# Minibinder variants against Petunia hybrida ribonuclease S-3

The covered surface of ribonuclease S-3 comprised a helical stretch, neighbouring loops and parts of several strands, with aromatic side chains set among many charged ones. A 90-residue minibinder lay across it, mainly using its second and third helices. All structures and effects on binding described here were computed, not measured.

Target sequence: NFDYFQLVLTWPASFCYPKNKCQRRSNNFTIHGLWPEKKRFRLEFCTGDKYKRFLEEDNIINVLERHWIQMRFDETYANTKQPLWEHEYNRHGICCKNLYDQKAYFLLAMRLKDKLDLLTTLRTHGITPGTKHTFGEIQKAIKTVTSNNDPDLKCVENIKGVMELNEIGICYTPAADRFDRCRHSNTCDETSSTKILFRG

Starting binder: GLEERTREELERALSDLRQAFRRSTPRSVQDSAYDDAVFGFFPFVDEAHVAALARGEFPSRAAMERSRDEAVDEGRAQIQALFQRLAAAQ

Modelled complex:
Amino acid sequence: NFDYFQLVLTWPASFCYPKNKCQRRSNNFTIHGLWPEKKRFRLEFCTGDKYKRFLEEDNIINVLERHWIQMRFDETYANTKQPLWEHEYNRHGICCKNLYDQKAYFLLAMRLKDKLDLLTTLRTHGITPGTKHTFGEIQKAIKTVTSNNDPDLKCVENIKGVMELNEIGICYTPAADRFDRCRHSNTCDETSSTKILFRG
Amino acid sequence: GLEERTREELERALSDLRQAFRRSTPRSVQDSAYDDAVFGFFPFVDEAHVAALARGEFPSRAAMERSRDEAVDEGRAQIQALFQRLAAAQ
């Protein structure tokens, strides 16, 4: 069993910086993964049936590519080999197989993403691509749409030594019917004097 | 050749992953380094296989893709095994 889900959304501008990491990119947050987690233990690589590649007749590849774009790979390789989806399922999704089979797992992640519009939420609070803001400002903005539950803000230090927002985790109960608080990755400088770049 | 270049890129991915664990980095950073190793390995193997196809070392694109995919799958399995050992040692 697991204690909560974390829906992890990647900010493509940060993920793809510097250039040449990505073959394709989105202009909005995109799914990295949906992670069943335990509060005190690493949960990954559970036993069970491994990822089965989706076929064209399953009618899900195009919608997955819109929600869960495989930015490192060209479209042909991504749609055929499905490396990100296979990796995420075999590492994470398989650990909730008692509640959600493979197809249900991917559909759930997309449904949860569709209920959020974090880019618009951030914009409403004055947090737009190209600007810098404190951890607290970004966290406060996100909490307005998570019923005041803490997100997991994930930062990276880029090649110029600048701290920037890379991913946002949003947490839910295992039934995925309510928000839950995320454990913090502690990758962002949380001091009120430090500004985090929201890369444009 | 192709096999040697593929092996060199895998060894670089494995080395990068080990380095991430040596710095006493946060768990989320170790996880990110794992993803980077698993997925960052592909472009180099793909580039090498595409070049070999252009030199006529494969009878078809399909044959090149099978060879590439096998090399990628094997490399990713080794990267996963190393990650699990490093994570367990902490």

Each trial was built on and compared with the template, the best design up to that point. Residues belong to the binder unless marked as the target's.

## Trial 1: Pro43Ala

The predicted effect of Pro43Ala was stronger binding. Pro43, in helix 2, had no steady target contact, and alanine only grazed target Phe73. Asp46 replaced Phe42 against target Tyr77 and came near target Asp74. Proline disrupts helical hydrogen bonding, so the gain plausibly came from a better-formed helix. This variant became the template.

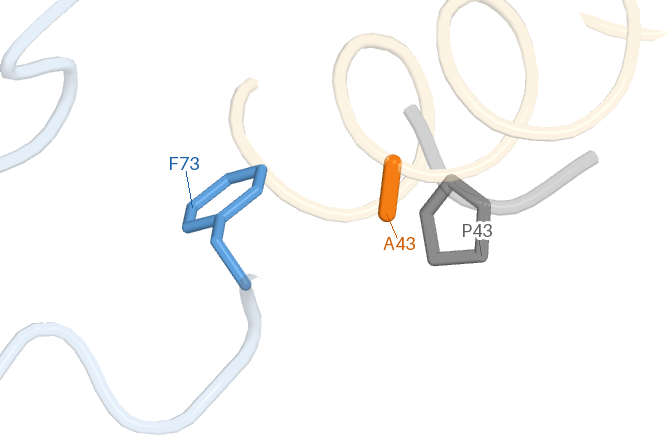
Pro43Ala beside target Phe73, with the old side chain gray, the new one orange and the target blue. These views use one predicted model apiece and draw its polar contacts as dashes; the discussion ignores those that don't recur across predictions.

## Trial 2: Ser28Tyr + Asp46His + Gln80Lys

In the model, Ser28Tyr + Asp46His + Gln80Lys made the binder stickier toward the target. In helix 2, Ser28 had only brushed target Thr187, whereas tyrosine lay against target Lys154, Glu167, Ser185 and Thr187 and hydrogen-bonded to target Asn166 and Glu167. His46 stayed on target Tyr77 and replaced a like-charge approach to target Asp74 with a hydrogen bond. Lys80, in helix 3, rested on target Phe45 as glutamine had. The trial could not apportion credit, and all three swaps were carried forward.

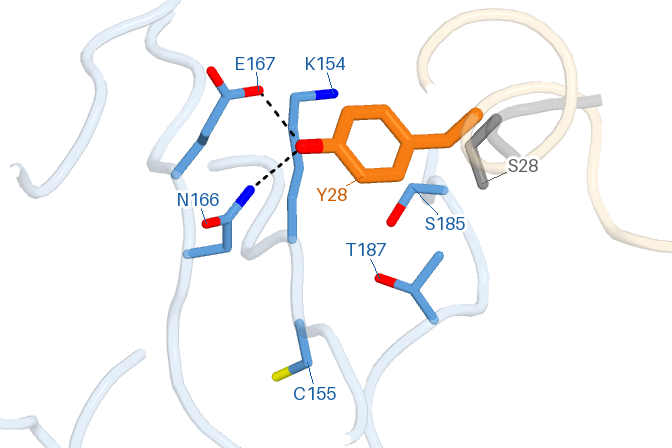
Ser28Tyr with target Lys154, Asn166, Glu167, Ser185 and Thr187.

## Trial 3: Pro26Asn + Ala87Gln

With Pro26Asn + Ala87Gln, the modelled complex seemed slightly more tightly bound. Loop residue 26 traded packing on target Thr187 for a hydrogen bond to the backbone of target Ser185. In helix 3, Ala87 had hardly reached target Arg42, while glutamine hydrogen-bonded to target Glu44. Either bond may have helped, and both swaps entered the template.

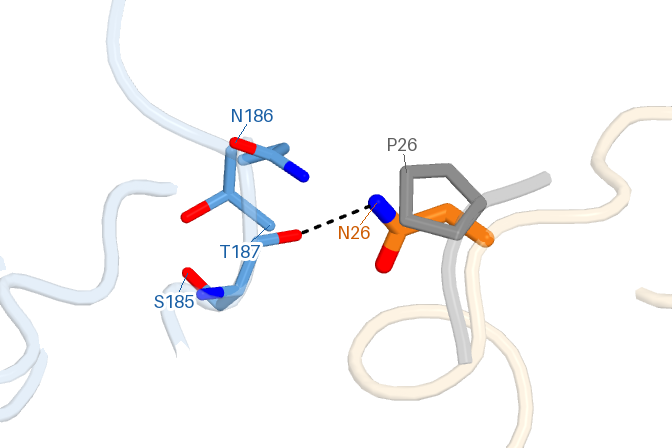
Pro26Asn with target Ser185, Asn186 and Thr187.

## Trial 4: Asp36Asn + His46Asn

In silico, Asp36Asn + His46Asn left predicted affinity about the same. In helix 2, Asp36's salt bridges to target Lys21 and Arg72 gave way to a hydrogen bond with that arginine. Glu47 picked up the lysine, perhaps compensating. Asn46 reproduced histidine's contacts with target Asp74 and Tyr77. The template was unchanged.

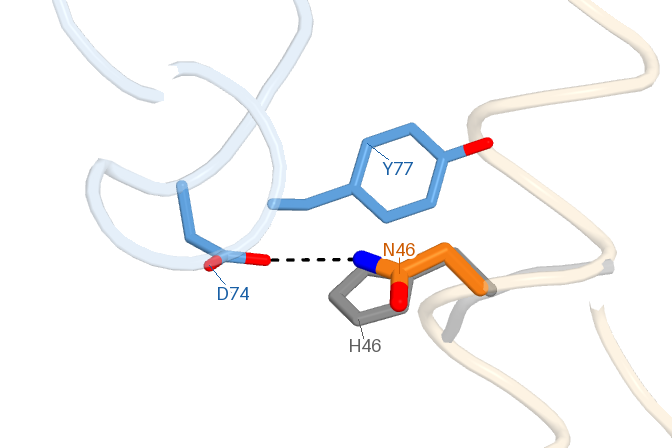
His46Asn with target Asp74 and Tyr77.

## Trial 5: Tyr28Ile

The sequence containing Tyr28Ile was predicted to bind about as tightly as the template. Isoleucine still touched target Ser185 and Thr187 but lost tyrosine's other contacts, while Arg27 gained a salt bridge to target Glu37. Tyrosine's hydrogen bonds therefore looked dispensable or replaceable. The swap was not kept.

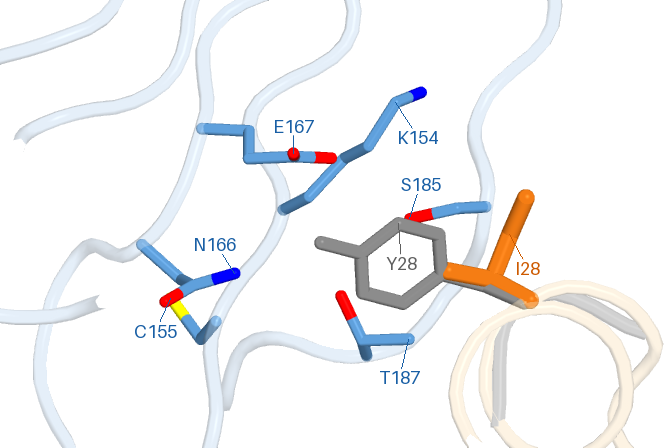
Tyr28Ile with target Lys154, Glu167, Ser185 and Thr187.

## Trial 6: Tyr28Ser + His46Asn + Gln87Val

For Tyr28Ser + His46Asn + Gln87Val, the predicted result was neither stronger nor weaker binding. Serine made only glancing contacts around tyrosine's site, and Asn46 again matched histidine. Val87 exchanged the hydrogen bond to target Glu44 for packing on target Arg42, suggesting that bond was not essential. The template stood.

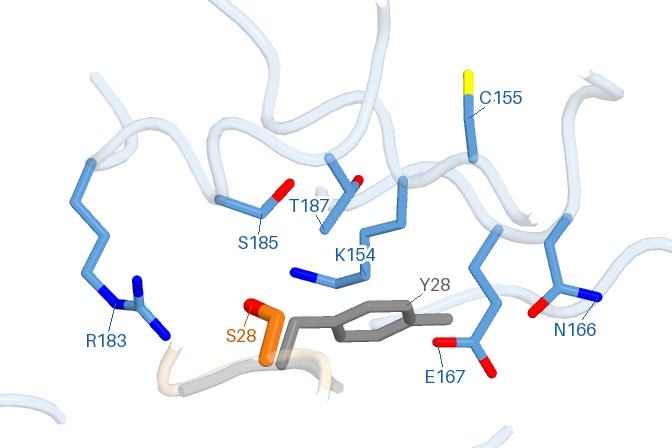
Tyr28Ser with target Lys154, Arg183, Ser185 and Thr187.

## Trial 7: Tyr28Arg + Phe39Leu

As modelled, Tyr28Arg + Phe39Leu rendered the binder no more or less sticky. In place of tyrosine's hydrogen bonds, arginine formed a salt bridge with target Glu167, but it also sat near the positive target Lys154. In helix 2, Leu39 met the same target residues as phenylalanine: Arg72, Phe73, Pro83, Leu84 and His87. That largely hydrophobic patch apparently did not require a ring. Neither swap was retained.

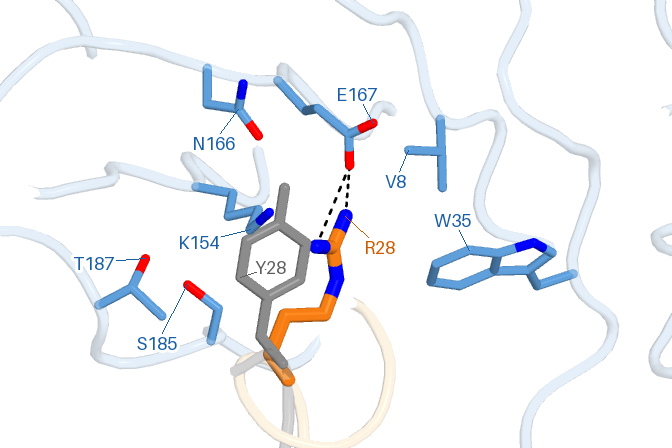
Tyr28Arg with target Trp35, Lys154, Glu167 and Ser185.

## Trial 8: Tyr28Ser

In silico, Tyr28Ser alone did not appreciably alter the expected affinity. Serine gave up tyrosine's packing and hydrogen bonds and merely skimmed target Ser185 and Thr187. This reversal suggested that the gain in trial 2 owed more to position 46 or 80, despite tyrosine's extensive contacts. The template kept Tyr28.

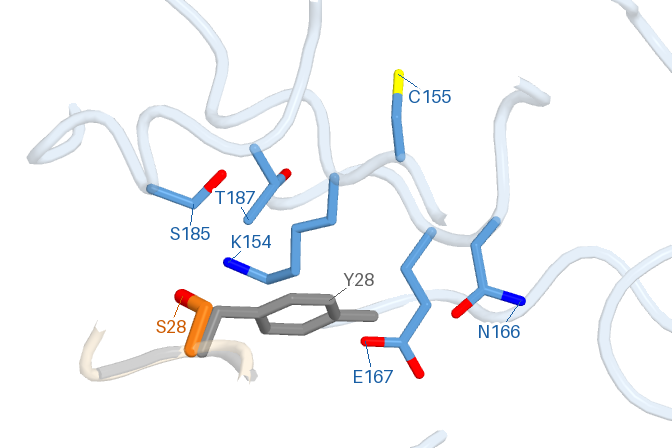
Tyr28Ser with target Asn166, Glu167, Ser185 and Thr187.

## Trial 9: Asp35Tyr + Lys80Asn + Gln84Ile

With Asp35Tyr + Lys80Asn + Gln84Ile, the predicted complex seemed about as tightly bound. Asp35, in helix 2, had hydrogen-bonded to target His32 and His87 and paired with target Arg91, though close to the negative target Glu88. Tyrosine instead packed against target Phe15, His32 and Leu84. In helix 3, positions 80 and 84 lost touch with target Phe45. So did Tyr34, and Val38 left target His87. New packing and relief of repulsion may have offset these losses. The template stayed.

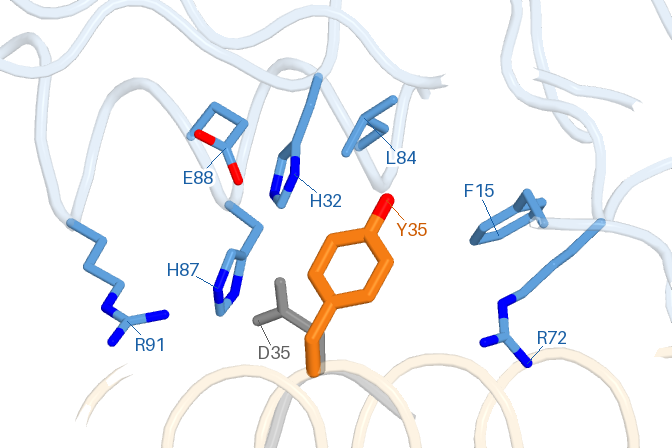
Asp35Tyr with target Phe15, His32, Leu84, His87, Glu88 and Arg91.

## Trial 10: Arg76Ile + Phe83Tyr + Gln84Leu

The sequence containing Arg76Ile + Phe83Tyr + Gln84Leu, all in helix 3, was predicted to bind slightly more loosely. Phe83 had rested on target Phe45 and Arg91; tyrosine kept the former contact and hydrogen-bonded to target Arg42, Glu44 and Arg91. Leu84 sat more fully on target Phe45 than glutamine had. However, Ile76 lost arginine's salt bridge to target Glu86, and Asp69 lost its bridge to target Lys81. Those losses may have outweighed the gains, and the swaps were dropped.

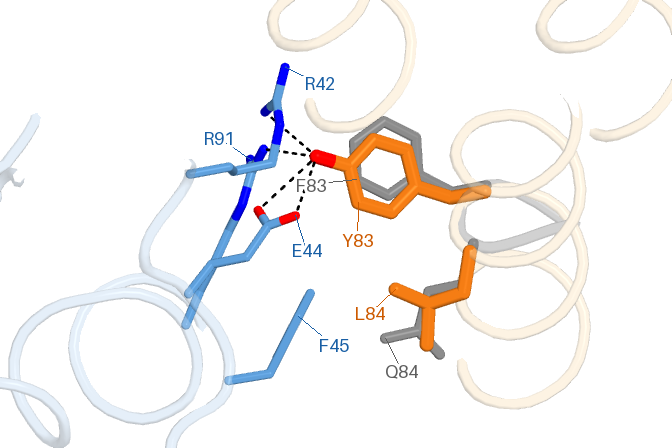
Phe83Tyr + Gln84Leu with target Arg42, Glu44, Phe45 and Arg91.

## Trial 11: Tyr28Asn

The expected effect of Tyr28Asn was little change in binding. Asparagine hydrogen-bonded to target Lys154 instead of target Asn166 and Glu167, and kept much of tyrosine's packing. The position again appeared tolerant of different chemistry, and the template remained.

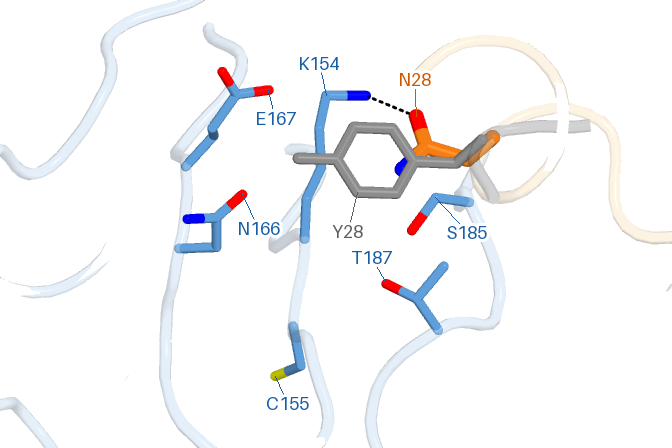
Tyr28Asn with target Lys154, Asn166, Glu167, Ser185 and Thr187.

## Trial 12: Tyr28Met + Ala43Ile + Lys80Trp

In the model, Tyr28Met + Ala43Ile + Lys80Trp made the binder far less sticky. Of tyrosine's partners, Met28 retained only target Ser185. Ile43 pressed on target Arg72 and Phe73, which alanine had just grazed, and Trp80 replaced lysine on target Phe45. Tyr34 came off target Phe45 and Arg91, and Val38 off target His87.

Given the tolerance at 28, extra bulk at 43 or 80 may have unseated helix 2. The contacts did not fully explain the drop, since trial 9 shared some of these losses without penalty. The swaps were discarded.

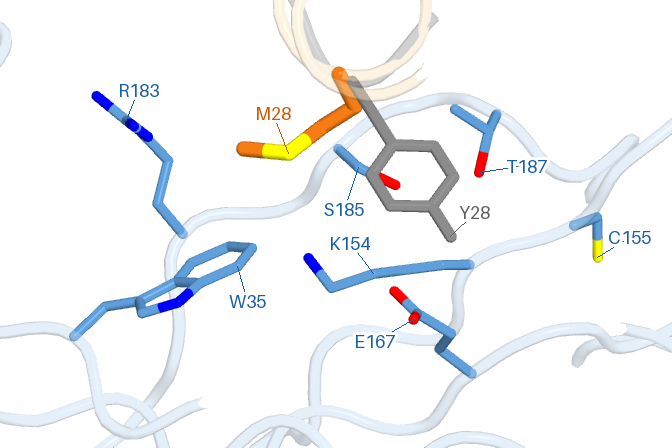
Tyr28Met with target Lys154, Glu167, Ser185 and Thr187.

## Trial 13: Arg27Asp + Arg68Met

In silico, Arg27Asp + Arg68Met left predicted affinity essentially unaltered. Arg27, in helix 2, had sat near the like-charged target Arg42 and Arg183, and aspartate formed a salt bridge with the former. Met68, in helix 3, lay on target Tyr77 as arginine had. Hydrogen bonds from His46 to target Asp74 and from Glu47 to target Gln23 disappeared, possibly cancelling the better charge match. The template was retained.

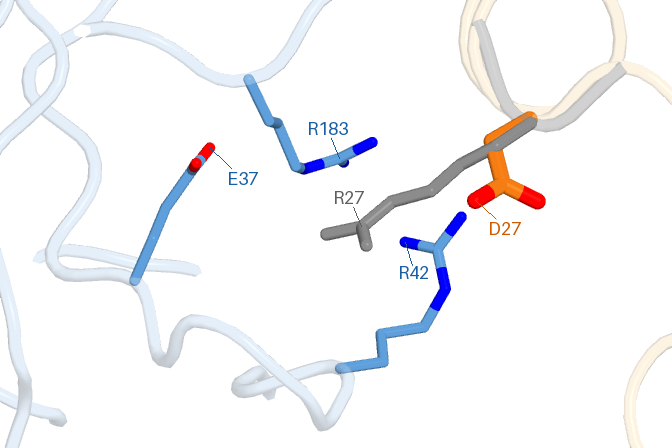
Arg27Asp with target Glu37, Arg42 and Arg183.

## Trial 14: Arg27Ser + Asp36Tyr + Gln84Met

The sequence containing Arg27Ser + Asp36Tyr + Gln84Met was computed to bind with similar tightness. Ser27 removed the like charge beside target Arg42, and Met84 firmed up a light contact with target Phe45. Tyr36 traded aspartate's salt bridges for packing on target Lys19 and Asn20. As in trial 4, Glu47 paired with target Lys21, which may have softened the loss. None of the swaps was adopted.

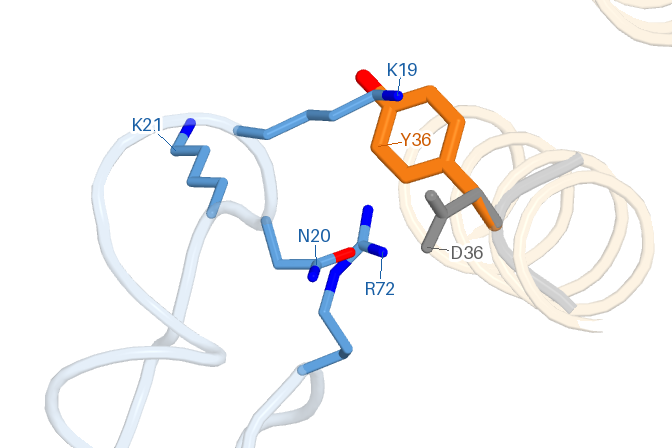
Asp36Tyr with target Lys19, Asn20, Lys21 and Arg72.

## Pro26Asn + Ser28Tyr + Pro43Ala + Asp46His + Gln80Lys + Ala87Gln

The template from trial 3 was the best design overall. It ranked far above the start, and its interface was predicted with confidence.

Final binder: GLEERTREELERALSDLRQAFRRSTNRYVQDSAYDDAVFGFFAFVHEAHVAALARGEFPSRAAMERSRDEAVDEGRAQIKALFQRLQAAQ

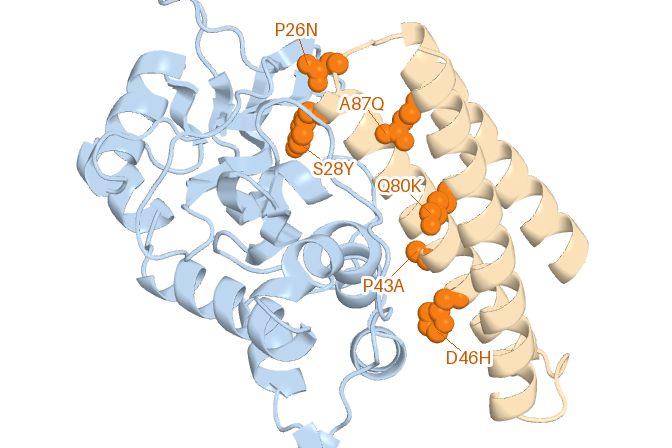
The whole final complex, with the target pale blue, the binder pale orange and side chains that differ from the start as orange spheres.

The predictions favored a hydrophobic core on helix 2. Tyr34, Val38, Phe39 and Phe42 covered the surface around target Phe45, Phe73, Pro83, Leu84 and His87, supported by Phe83 from helix 3, and leucine appeared acceptable at 39. Complementary charges surrounded this core: Asp31 with target Arg42 and Arg91, Asp69 with target Lys81, and Arg76 with target Glu86. Asp35 and Asp36 also formed salt bridges but were replaceable alongside other swaps.

The predictions also favored alanine over proline at 43 and, by inference, a neutral hydrogen-bonding side chain such as histidine or asparagine at 46, opposite target Asp74. Position 28 accepted small, large and charged side chains. The predictions cautioned against losing the helix 3 salt bridges and against enlarging 43 and 80 together, although both cautions rested on combined swaps.